The target was a KTSC domain containing protein from Pachyviridae.

Target sequence: MNKIEWIPVNSSQIKGIGHDGDLTLYIKFKRKDTVYSYWPIENIQFIEFKDAESIGSYFHQNLKMNKTLVITNESKKNT

Starting antibody Fv, numbered sequentially along each chain: VH: QVQLQQSGPGLVKPSGTLSLTCAVSGASITDVRYLSWVRQSPGRGLEWIGGIYLLVITFYSPSLKSRVTMSVDQPKNQFSLHLTSVTAADTAVYYCAREPNQKDYWGQGTLVTVSS VL: DIQLTQSPSSLSVSVGDRVTITCRASQAIGNAFAWYQQKPGKAPKLLLYAVSILHSGVPSRFSGSGSGTDFTLTISSLQPEDFATYYCQHFGPQSFFGGGTKVEIK

Here is the predicted structure of the unmutated complex.
Amino acid sequence: MNKIEWIPVNSSQIKGIGHDGDLTLYIKFKRKDTVYSYWPIENIQFIEFKDAESIGSYFHQNLKMNKTLVITNESKKNT
Amino acid sequence: QVQLQQSGPGLVKPSGTLSLTCAVSGASITDVRYLSWVRQSPGRGLEWIGGIYLLVITFYSPSLKSRVTMSVDQPKNQFSLHLTSVTAADTAVYYCAREPNQKDYWGQGTLVTVSS
Amino acid sequence: DIQLTQSPSSLSVSVGDRVTITCRASQAIGNAFAWYQQKPGKAPKLLLYAVSILHSGVPSRFSGSGSGTDFTLTISSLQPEDFATYYCQHFGPQSFFGGGTKVEIK
């Protein structure tokens, strides 16, 4: 299992983002520190996200409702 | 390094069940996010059969979903394909695959012939 | 469901020709998109991943581009070893292949 390097971001909703170097994007939200994973996300798309003019806008436009992704609540896997 | 080794019979009678197994080595199967089956009949293209994500979320090709199941034997580190009610149209080379973006991790392929 | 439509289904070309193969998705997809090369009797080999990134050992005459629904594979100057069948793939929860493009000697 690869270690995730969290990158802090400037956003009203998102605390940090990370990528596993393969195909999984992780987003940590400010509300309750909830973590979601997004698969499959290529590293080049993670770089686009990280470097976006607005993290919040990129998330809403490209990730939040994207039907081509499997979105998993990683915080709910505690049991 | 992850490796995939396939096993299973190469001959199946019509109306029978095709069963193939893919053994994962170099990692625990619990550490492999996505495993899939792909086939190719002689002179035809590649056809995705289905896959399993995080060992629990299954996806099946719409054309095959009524006849296909996949299973995981976690203690044996194995991933299996079952295709029921086979006909000559199911004759193909079958591959298991872990399709990570930066490396092409395919099993060696198994020719399965459906013939009386 | 995502369907990938490859064009053309076959090409008759000569060594040195520029070859362009297209793959069209039925709906917008991300960058989890790959091209494979397959020769008779062999398993497919990865050429490009993430739309445009060459897999290790793949010659620079191969290139990929595209986004959304339209993707292309280009061979800038065809070599004798490039006569093969080429497949596009969207890698994801619904992982689909294009129908293939057979590149043949003219």

All structures and binding outcomes here were computed, with no experimental measurements behind them.

## Candidate 1: H:Ile57Val/L:Ala50Arg

The starting Fv was the first parent (H: and L: mark its heavy and light chains; unprefixed residues are the target's). H:Ile57 in CDR-H2 grazed Val70, and L:Ala50 in CDR-L2 packed against Glu42. With both mutations introduced, the predicted verdict for binding was severe impairment. No reliable pose emerged. Arginine complements glutamate in charge, but may have been too bulky here.

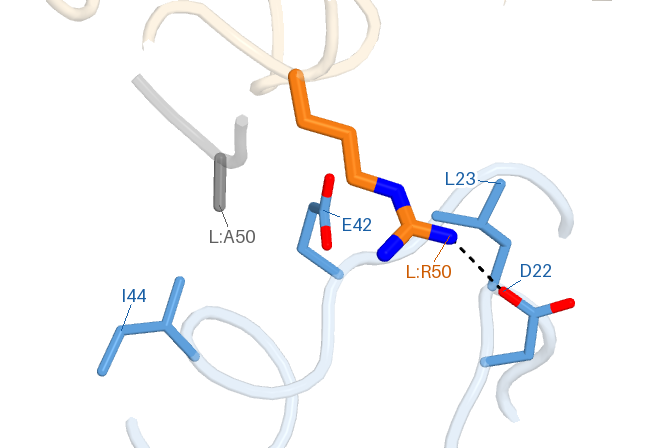
L:Ala50Arg near Asp22, Leu23, Glu42 and Ile44, with the old side chain gray, the new one orange and target residues blue. The close-ups each come from a single predicted structure, whose polar contacts are dashed; a bond that most other predictions lack is treated as absent in the text.

## Candidate 2: H:Arg33Leu/H:Tyr53Ala/H:Ile57Gly

H:Arg33 in CDR-H1 hydrogen-bonded to Thr24 and Tyr26, H:Tyr53 in CDR-H2 lay against Trp39 and Val70, and H:Ile57 brushed Val70. The trio amounted to a major downgrade to predicted binding. The complex could not be modelled with confidence, plausibly because polar bonds and aromatic packing were removed together.

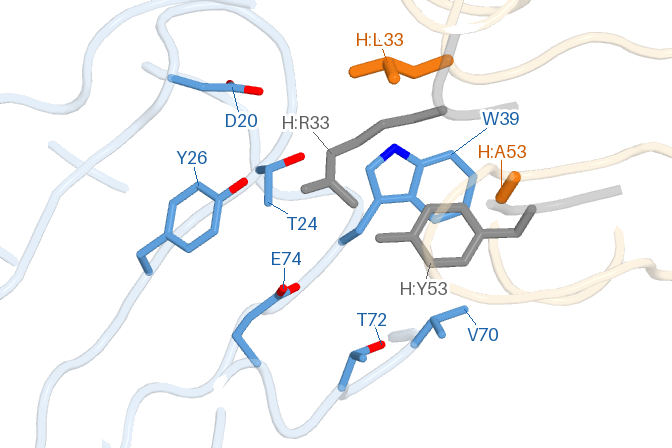
H:Arg33Leu/H:Tyr53Ala laid onto the parent's pose, near Thr24, Tyr26, Trp39 and Val70.

## Candidate 3: H:Asn101Ser/L:Gly92Phe/L:Pro93Gly

H:Asn101 in CDR-H3 touched Leu23 and hydrogen-bonded to Glu42. In CDR-L3, L:Gly92 skimmed Trp39 and Pro40, while L:Pro93 rested on Thr68 and Val70. With these mutations, the binder was predicted to hold the target far less firmly. Its placement was uncertain. Relocating the flexible glycine and adding a large ring may have distorted CDR-L3.

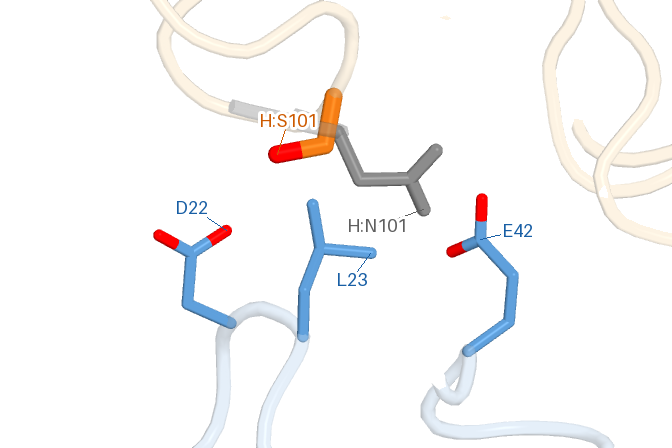
H:Asn101Ser laid onto the parent's pose, near Asp22, Leu23 and Glu42.

## Candidate 4: H:Arg33Pro/H:Tyr34Phe/H:Tyr53Val

H:Arg33 bonded to Thr24 and Tyr26, its neighbour H:Tyr34 leaned on Trp39, and H:Tyr53 covered Trp39 and Val70. Predicted binding after these mutations was much worse than the parent's. No dependable pose was found. Proline cannot donate arginine's hydrogen bonds and valine covers less surface than tyrosine, so either could have been responsible.

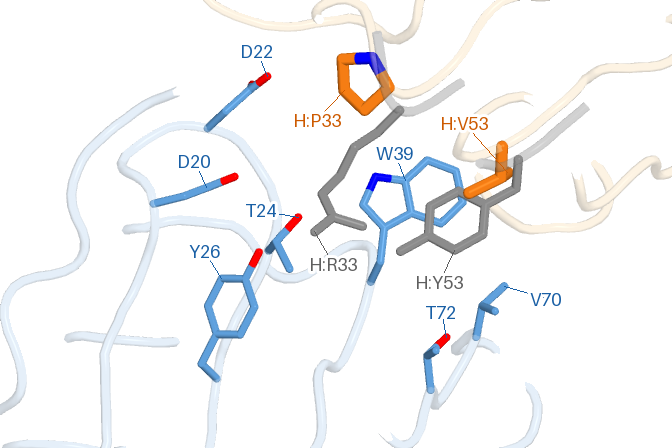
H:Arg33Pro/H:Tyr53Val laid onto the parent's pose, near Thr24, Tyr26, Trp39 and Val70.

## Candidate 5: H:Pro100Ala/H:Asn101Ser

In CDR-H3, H:Pro100 barely reached Leu23, while H:Asn101 packed against it and bonded to Glu42. The prediction flagged this pair as a possible no-op for affinity, and the parent stayed. Alanine and serine reproduced the old contacts. A small hydrogen-bonding side chain apparently sufficed at H:101, which pointed to the light-chain mutations as Candidate 3's likelier problem.

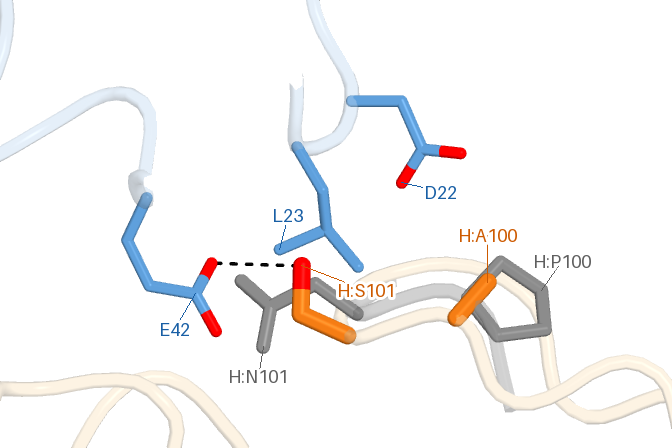
H:Pro100Ala/H:Asn101Ser beside Asp22, Leu23 and Glu42.

## Candidate 6: L:Asn31Lys/L:Phe91Tyr/L:Pro93Val

L:Asn31 in CDR-L1 contacted Glu42 and Ile44. L:Phe91 in CDR-L3 nestled against Leu23, Trp39 and Pro40, and L:Pro93 met Thr68 and Val70. The direction of predicted binding was sharply downward. The model gave no trustworthy arrangement. Tyrosine may have pushed a hydroxyl into a nonpolar patch, though the other mutations could equally have mattered.

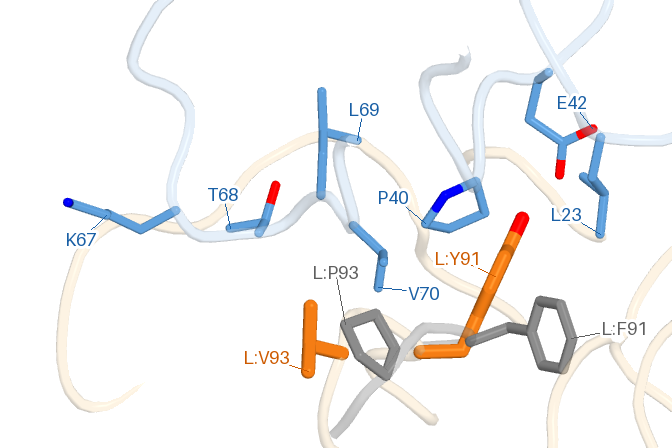
L:Phe91Tyr/L:Pro93Val laid onto the parent's pose, near Leu23, Pro40, Thr68 and Val70.

## Candidate 7: H:Arg98Glu/L:Ala50Leu/L:Phe91Trp

H:Arg98, at the base of CDR-H3, had no steady target contact. L:Ala50 abutted Glu42, and L:Phe91 sat on Leu23, Trp39 and Pro40. The computed verdict for binding was impairment. Again the pose was unresolved. The larger light-chain residues may have crowded the interface, or the charge reversal may have unsettled CDR-H3.

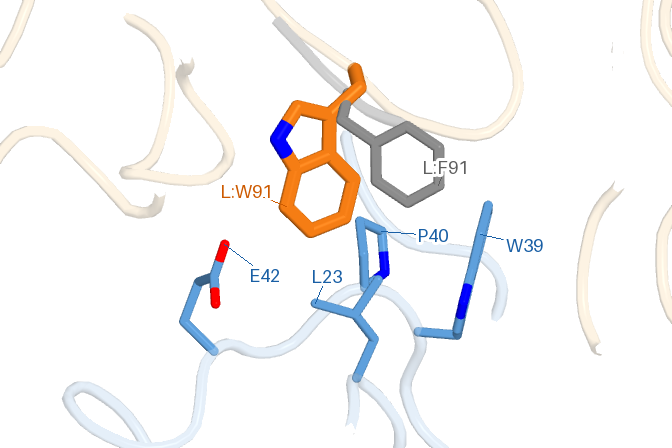
L:Phe91Trp laid onto the parent's pose, near Leu23, Trp39, Pro40 and Glu42.

## Candidate 8: H:Arg33Lys/L:Val51Ala/L:Pro93Ala

H:Arg33 bonded to Thr24 and Tyr26, L:Val51 in CDR-L2 lacked a lasting contact, and L:Pro93 lay on Thr68 and Val70. This set was an upgrade to predicted binding and became the parent.

H:Lys33 formed salt bridges with Asp20 and Asp22, while L:Ala51 stayed off the target. L:Ala93 packed on Thr68 and made a backbone-to-backbone hydrogen bond with it. L:Ile2 and L:His90 also reached Thr68, and L:Asn31 gained a backbone hydrogen bond with Gln45. Charge pairing and the backbone NH that proline lacks may both have helped. Glycine and valine also offer that NH, however, so their earlier setbacks suggested that side-chain shape or accompanying mutations mattered too.

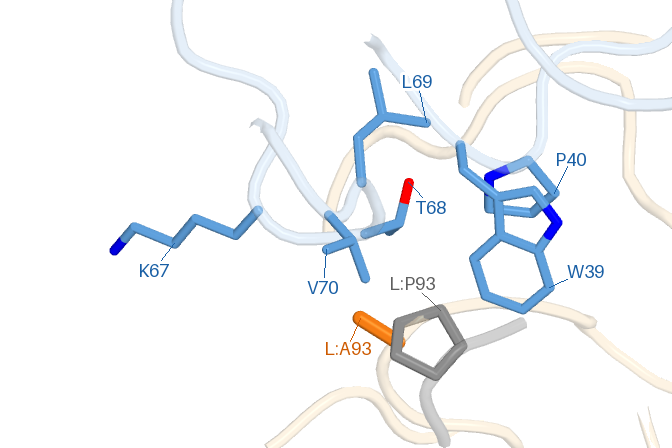
L:Pro93Ala beside Lys67, Thr68, Leu69 and Val70.

## Candidate 9: H:Pro100Lys/L:Tyr49His/L:Ala50Ser

H:Pro100 and the framework residue L:Tyr49 both grazed Glu42, against which L:Ala50 packed. With these mutations, the modelled binder held the target less firmly.

L:Ser50 added hydrogen bonds to Glu42, L:His49 still skimmed it, and H:Lys100 barely met Asp22, which H:Asn101 now engaged. However, the L:Ile2 contact with Thr68 and the L:Asn31 bond to Gln45 disappeared. The new polar contacts may have come at the expense of fit elsewhere.

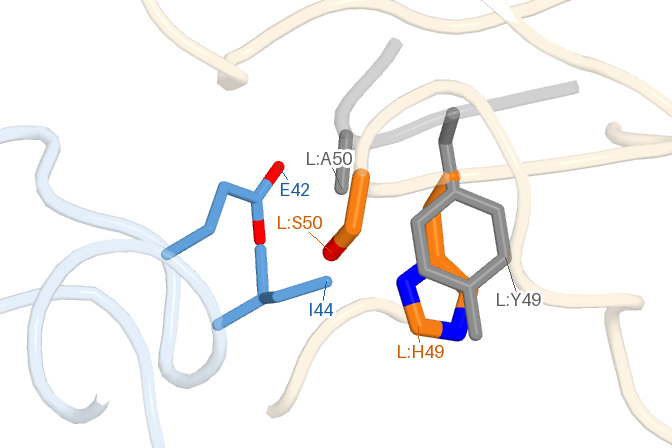
L:Tyr49His/L:Ala50Ser beside Glu42 and Ile44.

## Candidate 10: H:Leu54Arg/L:Ser95Ile

Neither H:Leu54 in CDR-H2 nor L:Ser95 in CDR-L3 touched the target consistently. Predicted binding after these mutations was better than the parent's, and both were carried forward.

H:Arg54 formed a salt bridge with Glu74, while L:Ile95 remained out of contact. The L:Asn31 bond to Gln45 and the L:His90 contact with Thr68 were lost. Reaching an unused acidic residue was the likeliest benefit, although the arginine was not tested alone.

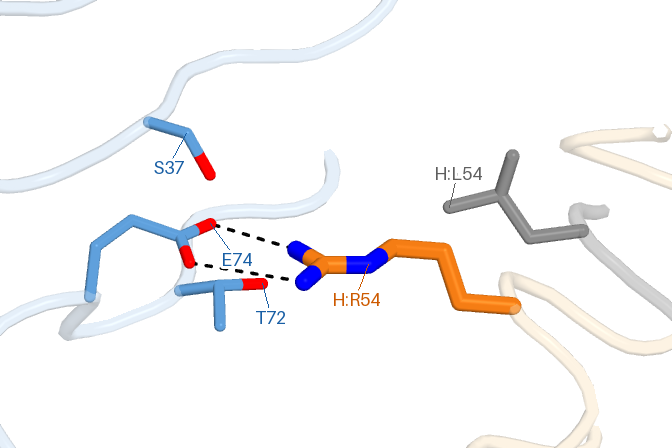
H:Leu54Arg near Ser37, Thr72 and Glu74.

## Candidate 11: H:Arg54Asn/H:Gln102Val/L:Ala32Gly

H:Arg54 paired with Glu74, H:Gln102 in CDR-H3 brushed Gly21 and Asp22, and L:Ala32 in CDR-L1 packed on Pro40. The prediction flagged a possible large affinity loss. No convincing pose remained. Asparagine lacks arginine's charge and reach, and glycine removed the methyl group facing Pro40, so several losses may have compounded.

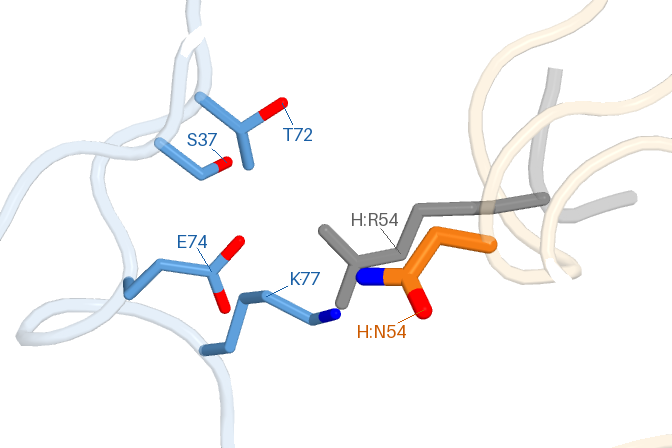
H:Arg54Asn near Ser37, Thr72, Glu74 and Lys77.

## Candidate 12: H:Tyr53Asn/H:Phe59Asn/L:Ala32Gly

H:Tyr53 covered Trp39 and Val70, H:Phe59 in CDR-H2 also pressed on Val70, and L:Ala32 met Pro40. Predicted binding moved downward.

The Fv adopted a different pose. H:Asn53 hydrogen-bonded to Glu74, H:Asn59 bonded to the backbone of Lys76 and Asn78 and packed on Lys77, and L:Gly32 just touched Val70. These bonds to the target's tail apparently could not replace aromatic packing on its strands.

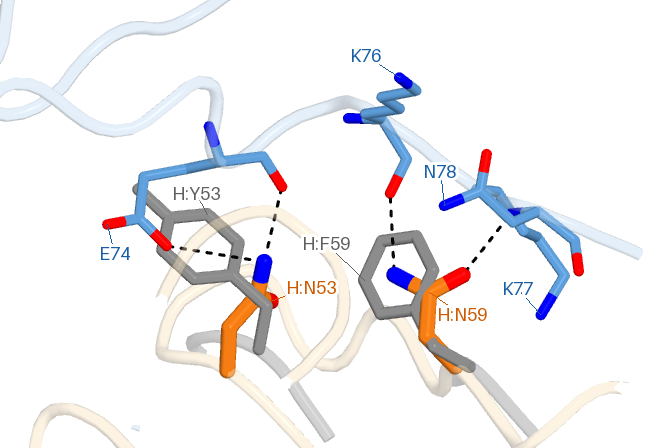
H:Tyr53Asn/H:Phe59Asn near Glu74, Lys76, Lys77 and Asn78, with the parent laid onto the new pose.

## Candidate 13: H:Ile57Arg/H:Gln102Arg

H:Ile57 made only glancing contact with Val70 and Thr72, as did H:Gln102 with Gly21 and Asp22. The predicted verdict for binding was improvement, making this the parent.

H:Arg57 hydrogen-bonded to the backbone of Ile71, and H:Arg102 formed salt bridges with Asp22 and Glu42. H:Asn101 regained its bond to Glu42, while H:Glu99 lost its packing on Leu23. Long, positive side chains seemed to turn marginal contacts into useful ones, though their separate contributions were unknown.

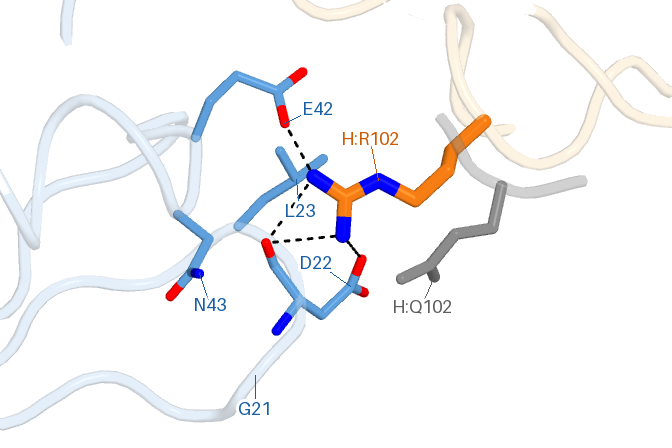
H:Gln102Arg near Gly21, Asp22, Leu23, Glu42 and Asn43.

## Candidate 14: H:Arg54His/L:Gln27Tyr

H:Arg54 held its salt bridge with Glu74, and L:Gln27 in CDR-L1 had no stable contact. The pair was a downgrade to computed binding.

H:His54, shorter and mostly neutral, no longer engaged the target. L:Tyr27 skimmed Thr68, H:Arg57 gained packing on Val70, and L:His90 returned to Thr68. These additions apparently did not offset the missing salt bridge, in line with Candidates 10 and 11.

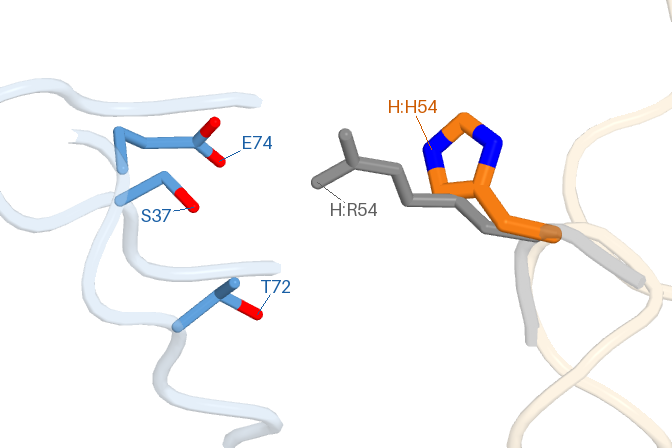
H:Arg54His near Ser37, Thr72 and Glu74.

## Candidate 15: L:Ala32Leu/L:Gly92Tyr

L:Ala32 rested on Pro40, and L:Gly92 lightly touched Trp39, Pro40 and Thr68. With these mutations, the binder was expected to hold the target much less firmly.

L:Leu32 packed on Pro40 and Glu42, and L:Tyr92 on Thr68. Meanwhile H:Arg57 lost its bond to Ile71, L:Ile2 left Thr68, and L:Phe91 left Leu23. The added bulk probably shifted the Fv out of its close fit.

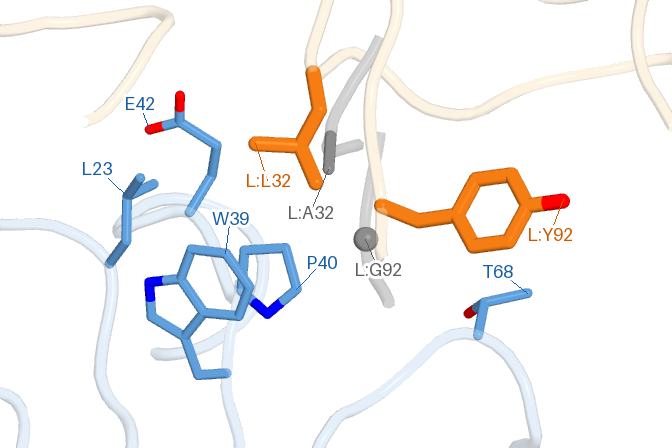
L:Ala32Leu/L:Gly92Tyr near Leu23, Trp39, Pro40, Glu42 and Thr68.

## Candidate 16: H:Tyr53Ile/L:Ala50Pro

H:Tyr53 lay across Trp39 and Val70, and L:Ala50 against Glu42. Predicted binding after these mutations was far worse than the parent's. The Fv could not be placed reliably. Isoleucine lacks tyrosine's flat ring, and proline may have strained CDR-L2.

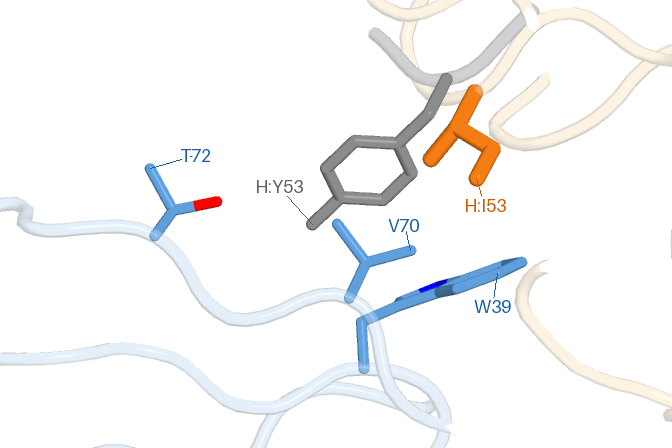
H:Tyr53Ile near Trp39, Val70 and Thr72.

## What the predictions favored

The best design was Candidate 13, which carried H:Arg33Lys/H:Leu54Arg/H:Ile57Arg/H:Gln102Arg/L:Val51Ala/L:Pro93Ala/L:Ser95Ile. Its interface was modelled confidently, and its predicted binding was far better than that of the starting Fv.

Final sequence: VH: QVQLQQSGPGLVKPSGTLSLTCAVSGASITDVKYLSWVRQSPGRGLEWIGGIYRLVRTFYSPSLKSRVTMSVDQPKNQFSLHLTSVTAADTAVYYCAREPNRKDYWGQGTLVTVSS VL: DIQLTQSPSSLSVSVGDRVTITCRASQAIGNAFAWYQQKPGKAPKLLLYAASILHSGVPSRFSGSGSGTDFTLTISSLQPEDFATYYCQHFGAQIFFGGGTKVEIK

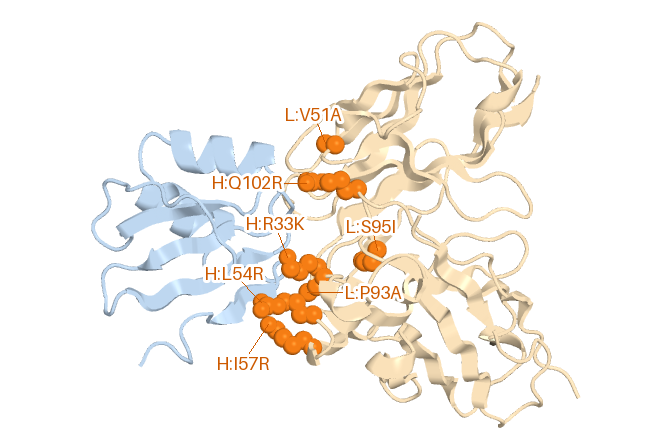
The final complex, with the target pale blue, the binder pale orange and side chains that differ from the start as orange spheres.

The predictions favored an aromatic center: H:Tyr34, H:Tyr53, H:Phe59 and L:Phe91 over the nonpolar surface formed by Leu23, Trp39, Pro40 and Val70. Around it, they favored long, positive side chains with a partner in reach. In the final model, H:Lys33 paired with Asp20 and bonded to Thr24, H:Arg54 paired with Glu74, H:Arg102 bridged Asp22 and Glu42, and H:Arg57 bonded to the Ile71 backbone. H:Glu99 remained close to Asp22, a possible source of repulsion.

Close contacts favored small residues: L:Ala32 on Pro40, L:Ala50 on Glu42, glycine at L:92, and L:Ala93 with its backbone bond to Thr68. Asparagine or serine served at H:101.

Because mutations came in groups, these preferences were inferences. The predictions argued against replacing H:Tyr53 with a nonaromatic residue, giving up the charge at H:33 or H:54, altering L:Ala32 or L:Ala50, and enlarging L:Phe91 or L:Gly92. Added charges and hydrogen bonds were favored where the existing close fit survived.